Scientist: What is the target?

Colleague: Cytochrome c556 from Rhodobacterales, possibly just one domain of it. The site is mostly helical, with an adjoining loop, and the binder is a 112-residue nanobody.

Scientist: The target sequence is MNRTTLAIGIALALVAGGALAHSGVKNATVLARMELMKDMGRQMKVLGRMDKGFINFDAGAVQVAVARIAVLAEKTPTLFEAPAQDPNSEALPVIWDDFSTFAQEAQALEMVTARLTIVQQIDLHPALKQLGAACKSCHGRFRK

The starting nanobody is EVQLVESGGGLVQAGGSLRLSCVASGITSRLRIMAWYRQPPGNERDWVATINRENANYADSVKGRFTVSRDNAKNTLYLQMNSLEPEDTATYYCWDFYHEIWGQGTLVTVSS

Here is the predicted structure of the unmutated complex.
């Protein structure tokens, strides 16, 4: 008569601690860095498509894209401060050997965005050259 | 956390002027890139003006009539609106790009 079995409907939470914890911690930080750079690339693509006439010029959309690049550039030094690598990342270890220069490259990109005035389509080409040069300067030193 | 509160809206006759304020509170150290948007009745929010540091950019429809400025000591963004037209009737919103946060809006009605 002692059949008071608590029917514990506890689905075992699978602790995926081994492989996922091992790759998730490092991958999560590297993933956030890769997503930041992908997001920058998307904004540059929006501007590039307007410059080439694949989409209509829209001054409001330009302001959103340029502001997003500026915000992402401002977040870059903080996001990259801790050393971390992943085989799928193109970021070079030299970032952490010369972090002050890396941070200055990010600040230079932010300052480019702060100086731009893009009021009509013809303004896009010179603006993209300035933005692109800042991107290339950083990538030539810190990206594979 | 950052909060944005707009004020200064109201009823004004065409040709008149208003000055809108957007006061930021909370952790405000990252308020570098901000904008004004407006939402006309029954329409989507439209971009009005952006300020990044000291550089301001304006939608064509408001150039020469509207001026965005700010007072960093007061954490306040301003929109000076001159030569108002009935087409300027909207709820005006302040936006912060870094925190991705809106204010609650202030209604501007321009009568003919």
């Amino acid at each position: 008569m002692n059949r008071t079995t608590l029917a514990i409907g506890i689905a075992l939470a699978l602790v995926a601690g081994g492989a996922l914890a091992h790759s998730g911690v490092k991958n999560a930080t590297v993933l956030a860095r890769m997503e930041l750079m992908k997001d920058m690339g998307r904004q540059m693509k929006v501007l590039g498509r307007m410059d080439k006439g694949f989409i209509n010029f829209d001054a409001g959309a330009v302001q959103v894209a340029v502001a997003r690049i500026a915000v992402l550039a401002e977040k870059t030094p903080t996001l990259f401060e801790a050393p971390a690598q992943d085989p799928n990342s193109e970021a070079l270890p030299v970032i952490w050997d010369d972090f002050s220069t890396f941070a200055q490259e990010a600040q230079a990109l932010e300052m480019v965005t702060a100086r731009l005035t893009i009021v009509q389509q013809i303004d896009l080409h010179p603006a993209l050259k300035q933005l692109g040069a800042a991107c290339k300067s950083c990538h030539g030193r810190f990206r594979k | 956390e950052v909060q944005l509160v707009e004020s200064g809206g109201g009823l004004v006759q065409a040709g008149g002027s208003l000055r809108l304020s957007c006061v930021a509170s909370g952790i405000t150290s990252r308020l570098r890139i901000m904008a004004w948007y407006r939402q006309p009745p029954g329409n989507e929010r439209d971009w009005v003006a952006t300020i990044n540091r000291e550089n301001a950019n304006y939608a064509d429809s408001v150039k020469g009539r509207f001026t965005v400025s700010r007072d960093n000591a007061k954490n306040t963004l301003y929109l000076q609106m001159n030569s108002l037209e009935p087409e300027d009737t909207a709820t005006y919103y302040c936006w912060d790009f870094y925190h991705e946060i809106w204010g609650q809006g202030t209604l501007v009605t321009v009568s003919s």

Numbering runs sequentially along each chain, with no antibody scheme. How do they meet?

Colleague: All structures and binding effects here are computed estimates, untested by experiment. The nanobody covers a hydrophobic patch around target Val64, Ala67, Val71 and Ala114, bordered by charged Arg68, Glu74, Lys75 and Glu110.

Scientist: Could you give me your best estimate of whether the first substitution, E54G, strengthens, weakens or preserves binding?

Colleague: Strengthens, by this estimate. Neither residue at this CDR2 position touches the target steadily, and binder Ile33 loses contact with target Ala70, so contacts don't explain the gain. Glycine may suit the loop's turn. This becomes the parent sequence.

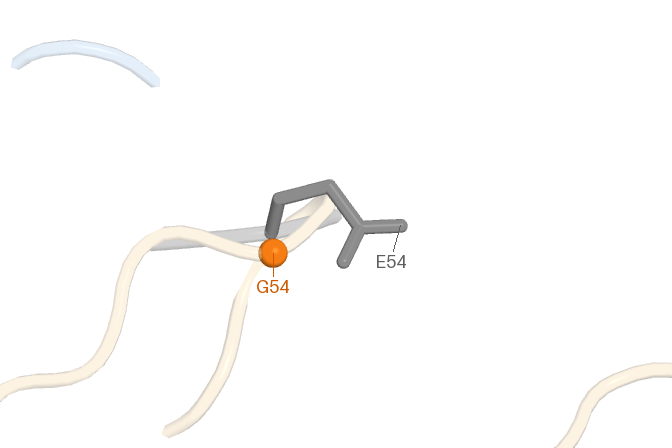
E54G has no target residue near enough to draw; close-ups show old side chains in gray, new ones in orange and target residues in blue. Each close-up shows one of several predicted models, with close polar atoms joined by dashes; only those that persist from model to model count as bonds in the text.

Scientist: Is binding preserved in the F97W variant?

Colleague: No, it's predicted to fall sharply. Phe97 in CDR3 rests against target Val64 and Ala67, whereas the tryptophan variant has no reliable placement. The larger ring may not fit against the helix. We keep phenylalanine.

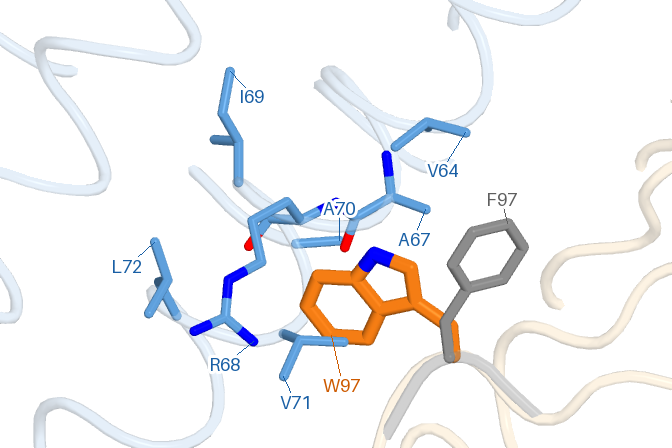
F97W, laid onto the earlier pose, with target Val64, Ala67, Arg68 and Val71.

Scientist: Is binding better after N52I, or not?

Colleague: Better, the prediction says. Asn52 in CDR2 touches only target Ala114, while isoleucine also reaches Val66, Ala70 and Thr113. A branched hydrocarbon plausibly suits this largely nonpolar surface better than an amide. Binder Ile33 also gains contacts with target Ala70 and Val71, and binder Thr50 with target Gln63. N52I joins the parent sequence.

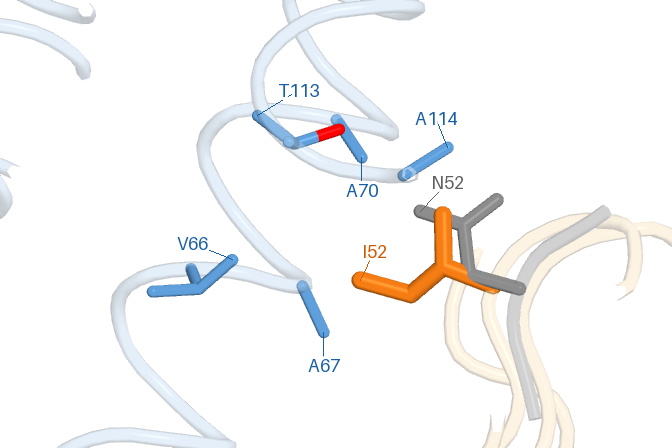
N52I, with the old binder laid onto the new pose, beside target Val66, Ala70, Thr113 and Ala114.

Scientist: What's your estimate for R32K?

Colleague: It preserves binding, by this estimate. Either residue at this CDR1 position forms a salt bridge with target Glu74, so the positive charge seems to be what matters. With no gain, arginine stays.

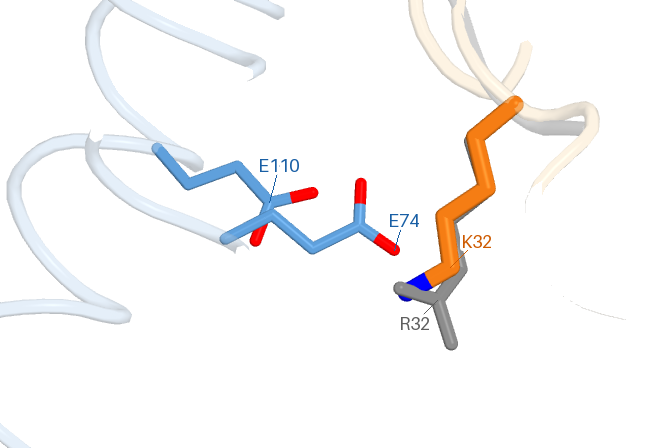
R32K with target Glu74 and Glu110.

Scientist: Does binding survive N57L?

Colleague: It's greatly reduced in the model. Asn57 in CDR2 lies against target Gln63, and with leucine the complex can't be modeled confidently. A small polar side chain may suit that polar neighbor better, so asparagine remains.

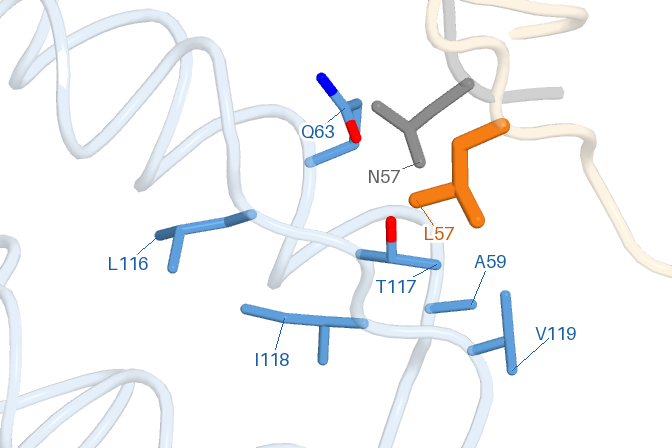
N57L with target Gln63 and residues Leu116 to Val119.

Scientist: Is binding better after I33P and A56I together?

Colleague: Better, yes, as predicted. Ile33 in CDR1 touches target Ala67, Ala70 and Val71; proline keeps Ala67 and Val71. Position 56 in CDR2 makes no lasting contact before or after. Binder Arg30 and Arg32 now nestle against target Glu74, and binder Ile52 gains target Ala67 while losing Thr113. Proline may stiffen the loop, but neither substitution can be credited alone. Both enter the parent sequence.

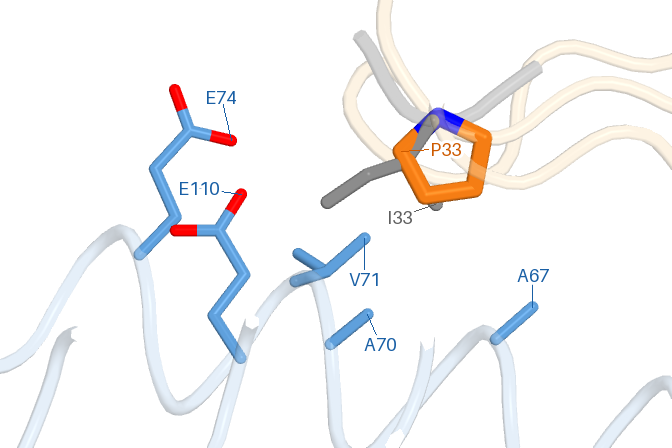
I33P with target Ala67, Ala70, Val71 and Glu74.

Scientist: Does P33G strengthen, weaken or preserve binding?

Colleague: Weakens it greatly, by this estimate. Glycine loses proline's contacts with target Ala67 and Val71, and binder Arg30 and Thr50 lose packing too. Isoleucine and proline both offer hydrocarbon here, whereas glycine probably leaves a gap and loosens the loop. Proline stays.

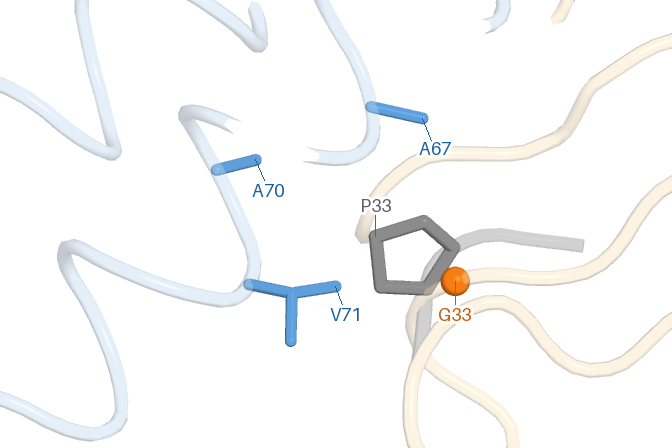
P33G with target Ala67, Ala70 and Val71.

Scientist: Is binding preserved with I52S?

Colleague: No, a large drop is predicted. Isoleucine covers target Val66, Ala67 and Ala114, while serine holds none of them steadily. It seems too short and polar for the patch, and a new backbone hydrogen bond between binder Tyr98 and target Lys75 doesn't compensate. We retain isoleucine.

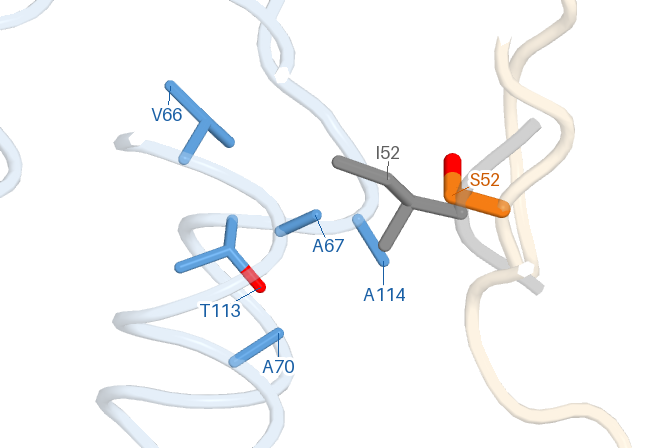
I52S with target Val66, Ala67 and Ala114.

Scientist: Is binding better after I52V with N55D, or not?

Colleague: Not. It's computed to be much worse, with no dependable pose. Valine shortens the side chain covering that patch. Asn55 in CDR2 hydrogen-bonds to the backbone of target Ala114 and Leu116, and aspartate lacks its donor group. Either could be responsible, and neither is kept.

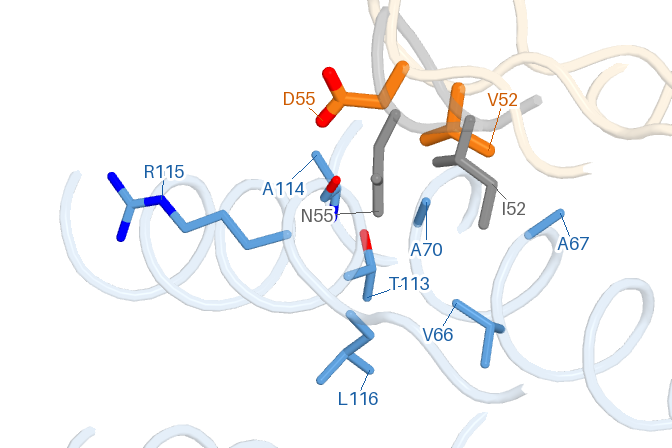
I52V and N55D with target Val66, Ala67, Ala114 and Leu116.

Scientist: What do you estimate for T50F with N55F?

Colleague: Much weaker binding is expected. Phe50 in CDR2 adds target Val64 to threonine's contact with Gln63. Phe55 touches target Ala114 and Arg115 but gives up the backbone hydrogen bonds. The pose shifts, pulling binder Pro33 off target Ala67 and binder Phe97 off target Val64. The added bulk may displace useful contacts, though the two effects can't be separated. Both are dropped.

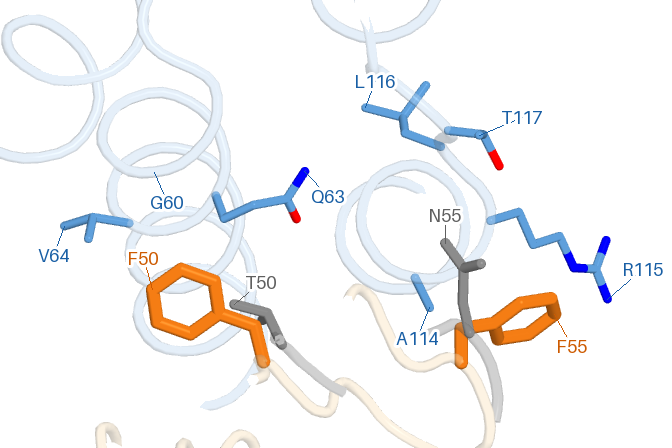
T50F and N55F with target Gln63, Val64, Ala114 and Arg115.

Scientist: Is binding preserved in the F97E variant?

Colleague: No, predicted binding is reduced. Glutamate keeps target Ala67 and reaches Arg68 and Val71, but loses Val64 and forms no salt bridge. Binder Asn57 gains a hydrogen bond to the target's Leu116 backbone, yet a charge on this nonpolar surface probably costs more. Given the tryptophan round, both size and hydrophobicity seem to favor keeping Phe97.

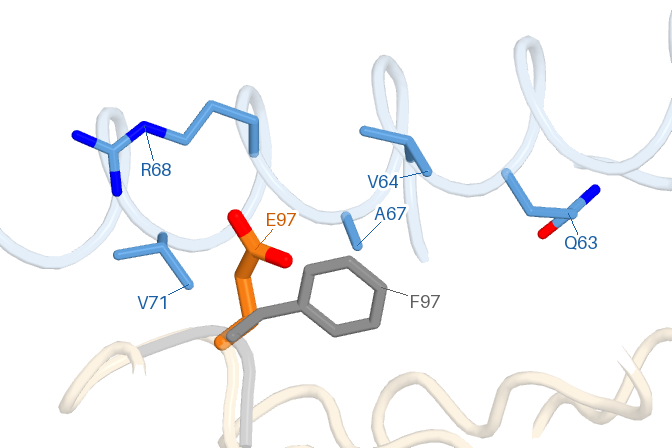
F97E with target Val64, Ala67, Arg68 and Val71.

Scientist: Is binding better after E100R?

Colleague: It's far worse in the model. Glu100 in CDR3 forms a salt bridge with target Arg68. Arginine still touches that residue but puts two positive charges together, presumably turning attraction into repulsion. Glutamate stays.

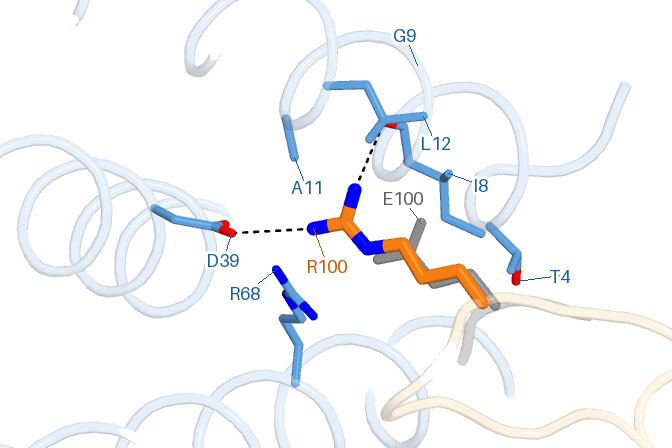
E100R with target Arg68 and Asp39.

Scientist: Would W95Q with E100L strengthen, weaken or preserve binding?

Colleague: Weaken it greatly, by this estimate. Leu100 touches target Arg68 without the salt bridge, and binder Arg32 and Tyr98 lose packing against target Glu74. Position 95 has no stable target contact either way, though tryptophan might support CDR3. The lost charge pair is a plausible cause, but isn't isolated here. The parent sequence stands.

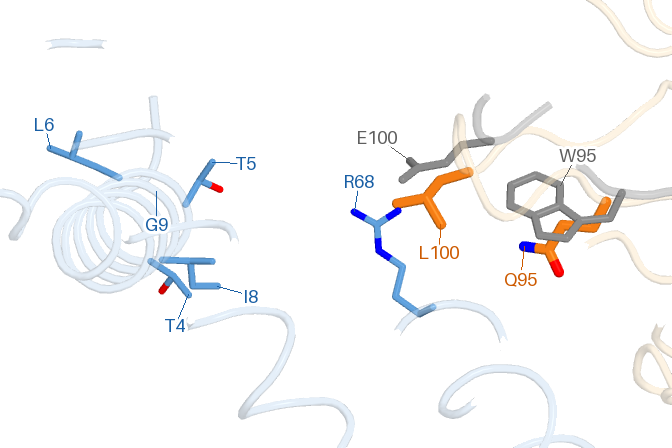
W95Q and E100L with target Arg68 and residues Thr4 to Leu6.

Scientist: Is binding preserved with R30K?

Colleague: Yes, essentially preserved in the prediction. Arg30 in CDR1 forms salt bridges with target Glu74 and Glu110, while lysine only grazes Glu74. Those bridges may therefore contribute little, although lysine does retain the charge. Arginine is kept.

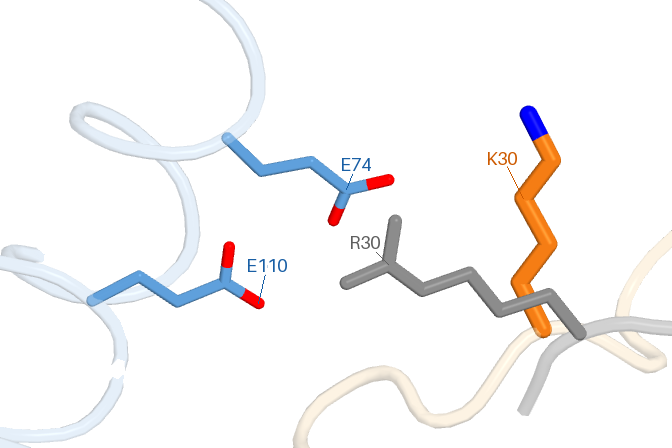
R30K with target Glu74 and Glu110.

Scientist: Is binding better after Y98R, or not?

Colleague: Not better; about unchanged, as modeled. Tyr98 in CDR3 lies against target Val71, Glu74 and Lys75. Arginine keeps Val71 and Lys75 and pairs with Glu74, but binder Arg30 loses its own bridge to that glutamate. One salt bridge apparently replaces another, and tyrosine stays.

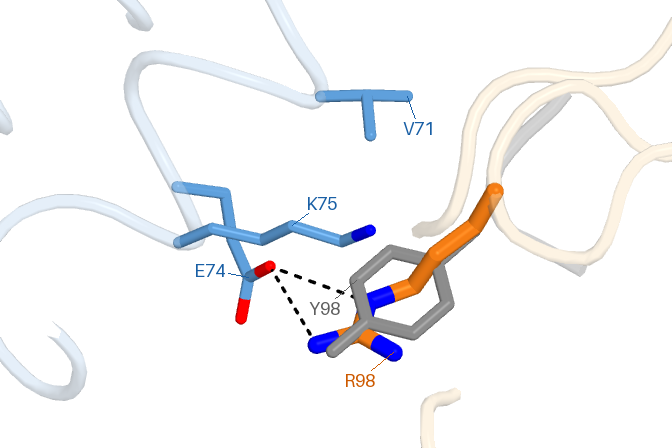
Y98R with target Val71, Glu74 and Lys75.

Scientist: What's your estimate for R32N with E100F?

Colleague: Substantially weaker predicted binding. Asn32 loses the bridge to target Glu74, and Phe100 touches target Arg68 without balancing its charge. Two charge pairs vanish together, so their shares of the loss are unknown. Neither substitution goes forward.

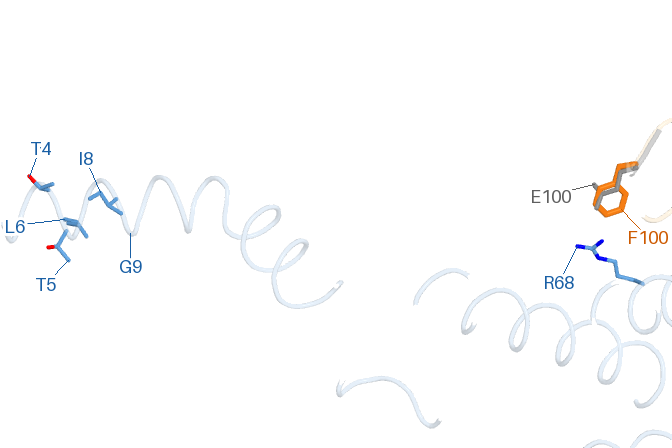
E100F with target Arg68 and residues Thr4 to Leu6.

Scientist: Is binding preserved with I52G and Y98R?

Colleague: No, it's predicted to drop steeply, and no trustworthy pose emerges. Y98R alone changes little, so the likely cause is glycine removing the side chain that covers target Val66, Ala67 and Ala114. Both are set aside.

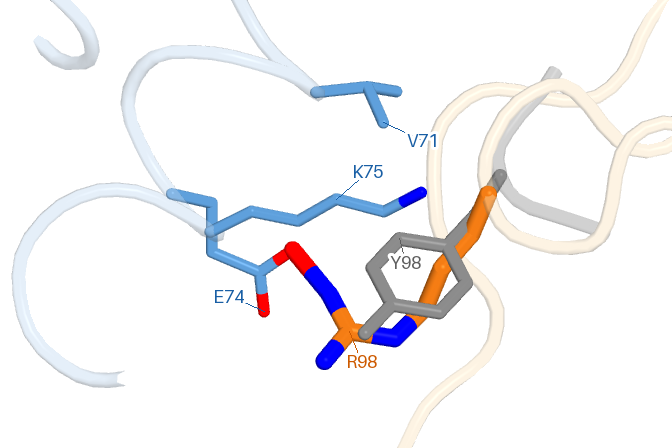
Y98R with target Val71, Glu74 and Lys75.

Scientist: Which design is best overall?

Colleague: The one carrying I33P, N52I, E54G and A56I. Its predicted binding is far better than the starting nanobody's, and its interface is modeled with confidence.

Its sequence is EVQLVESGGGLVQAGGSLRLSCVASGITSRLRPMAWYRQPPGNERDWVATIIRGNINYADSVKGRFTVSRDNAKNTLYLQMNSLEPEDTATYYCWDFYHEIWGQGTLVTVSS

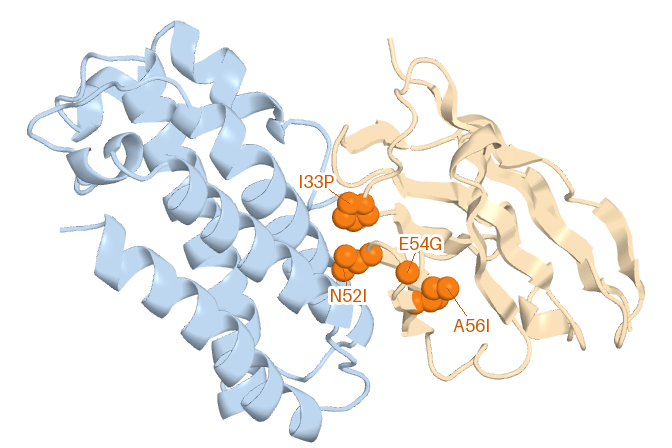
The final complex, with the target pale blue, the binder pale orange and side chains that differ from the start as orange spheres.

Scientist: So what does this target want from a binder?

Colleague: The predictions favor well-fitted nonpolar side chains at the center: Ile52 over target Val66, Ala67 and Ala114, Phe97 over target Val64 and Ala67, and Pro33 against target Ala67 and Val71. Around them, they favor an acid at binder position 100 facing target Arg68, and arginine or lysine at 32 facing target Glu74. Binder Asn55, bonding to the target backbone, and Asn57, beside target Gln63, look worth keeping. Position 30 tolerates lysine, and 98 tolerates arginine.

They argue against glycine at 33, small or polar residues at 52, tryptophan or glutamate at 97, leucine at 57, paired bulky rings at 50 and 55, and a positive charge facing target Arg68.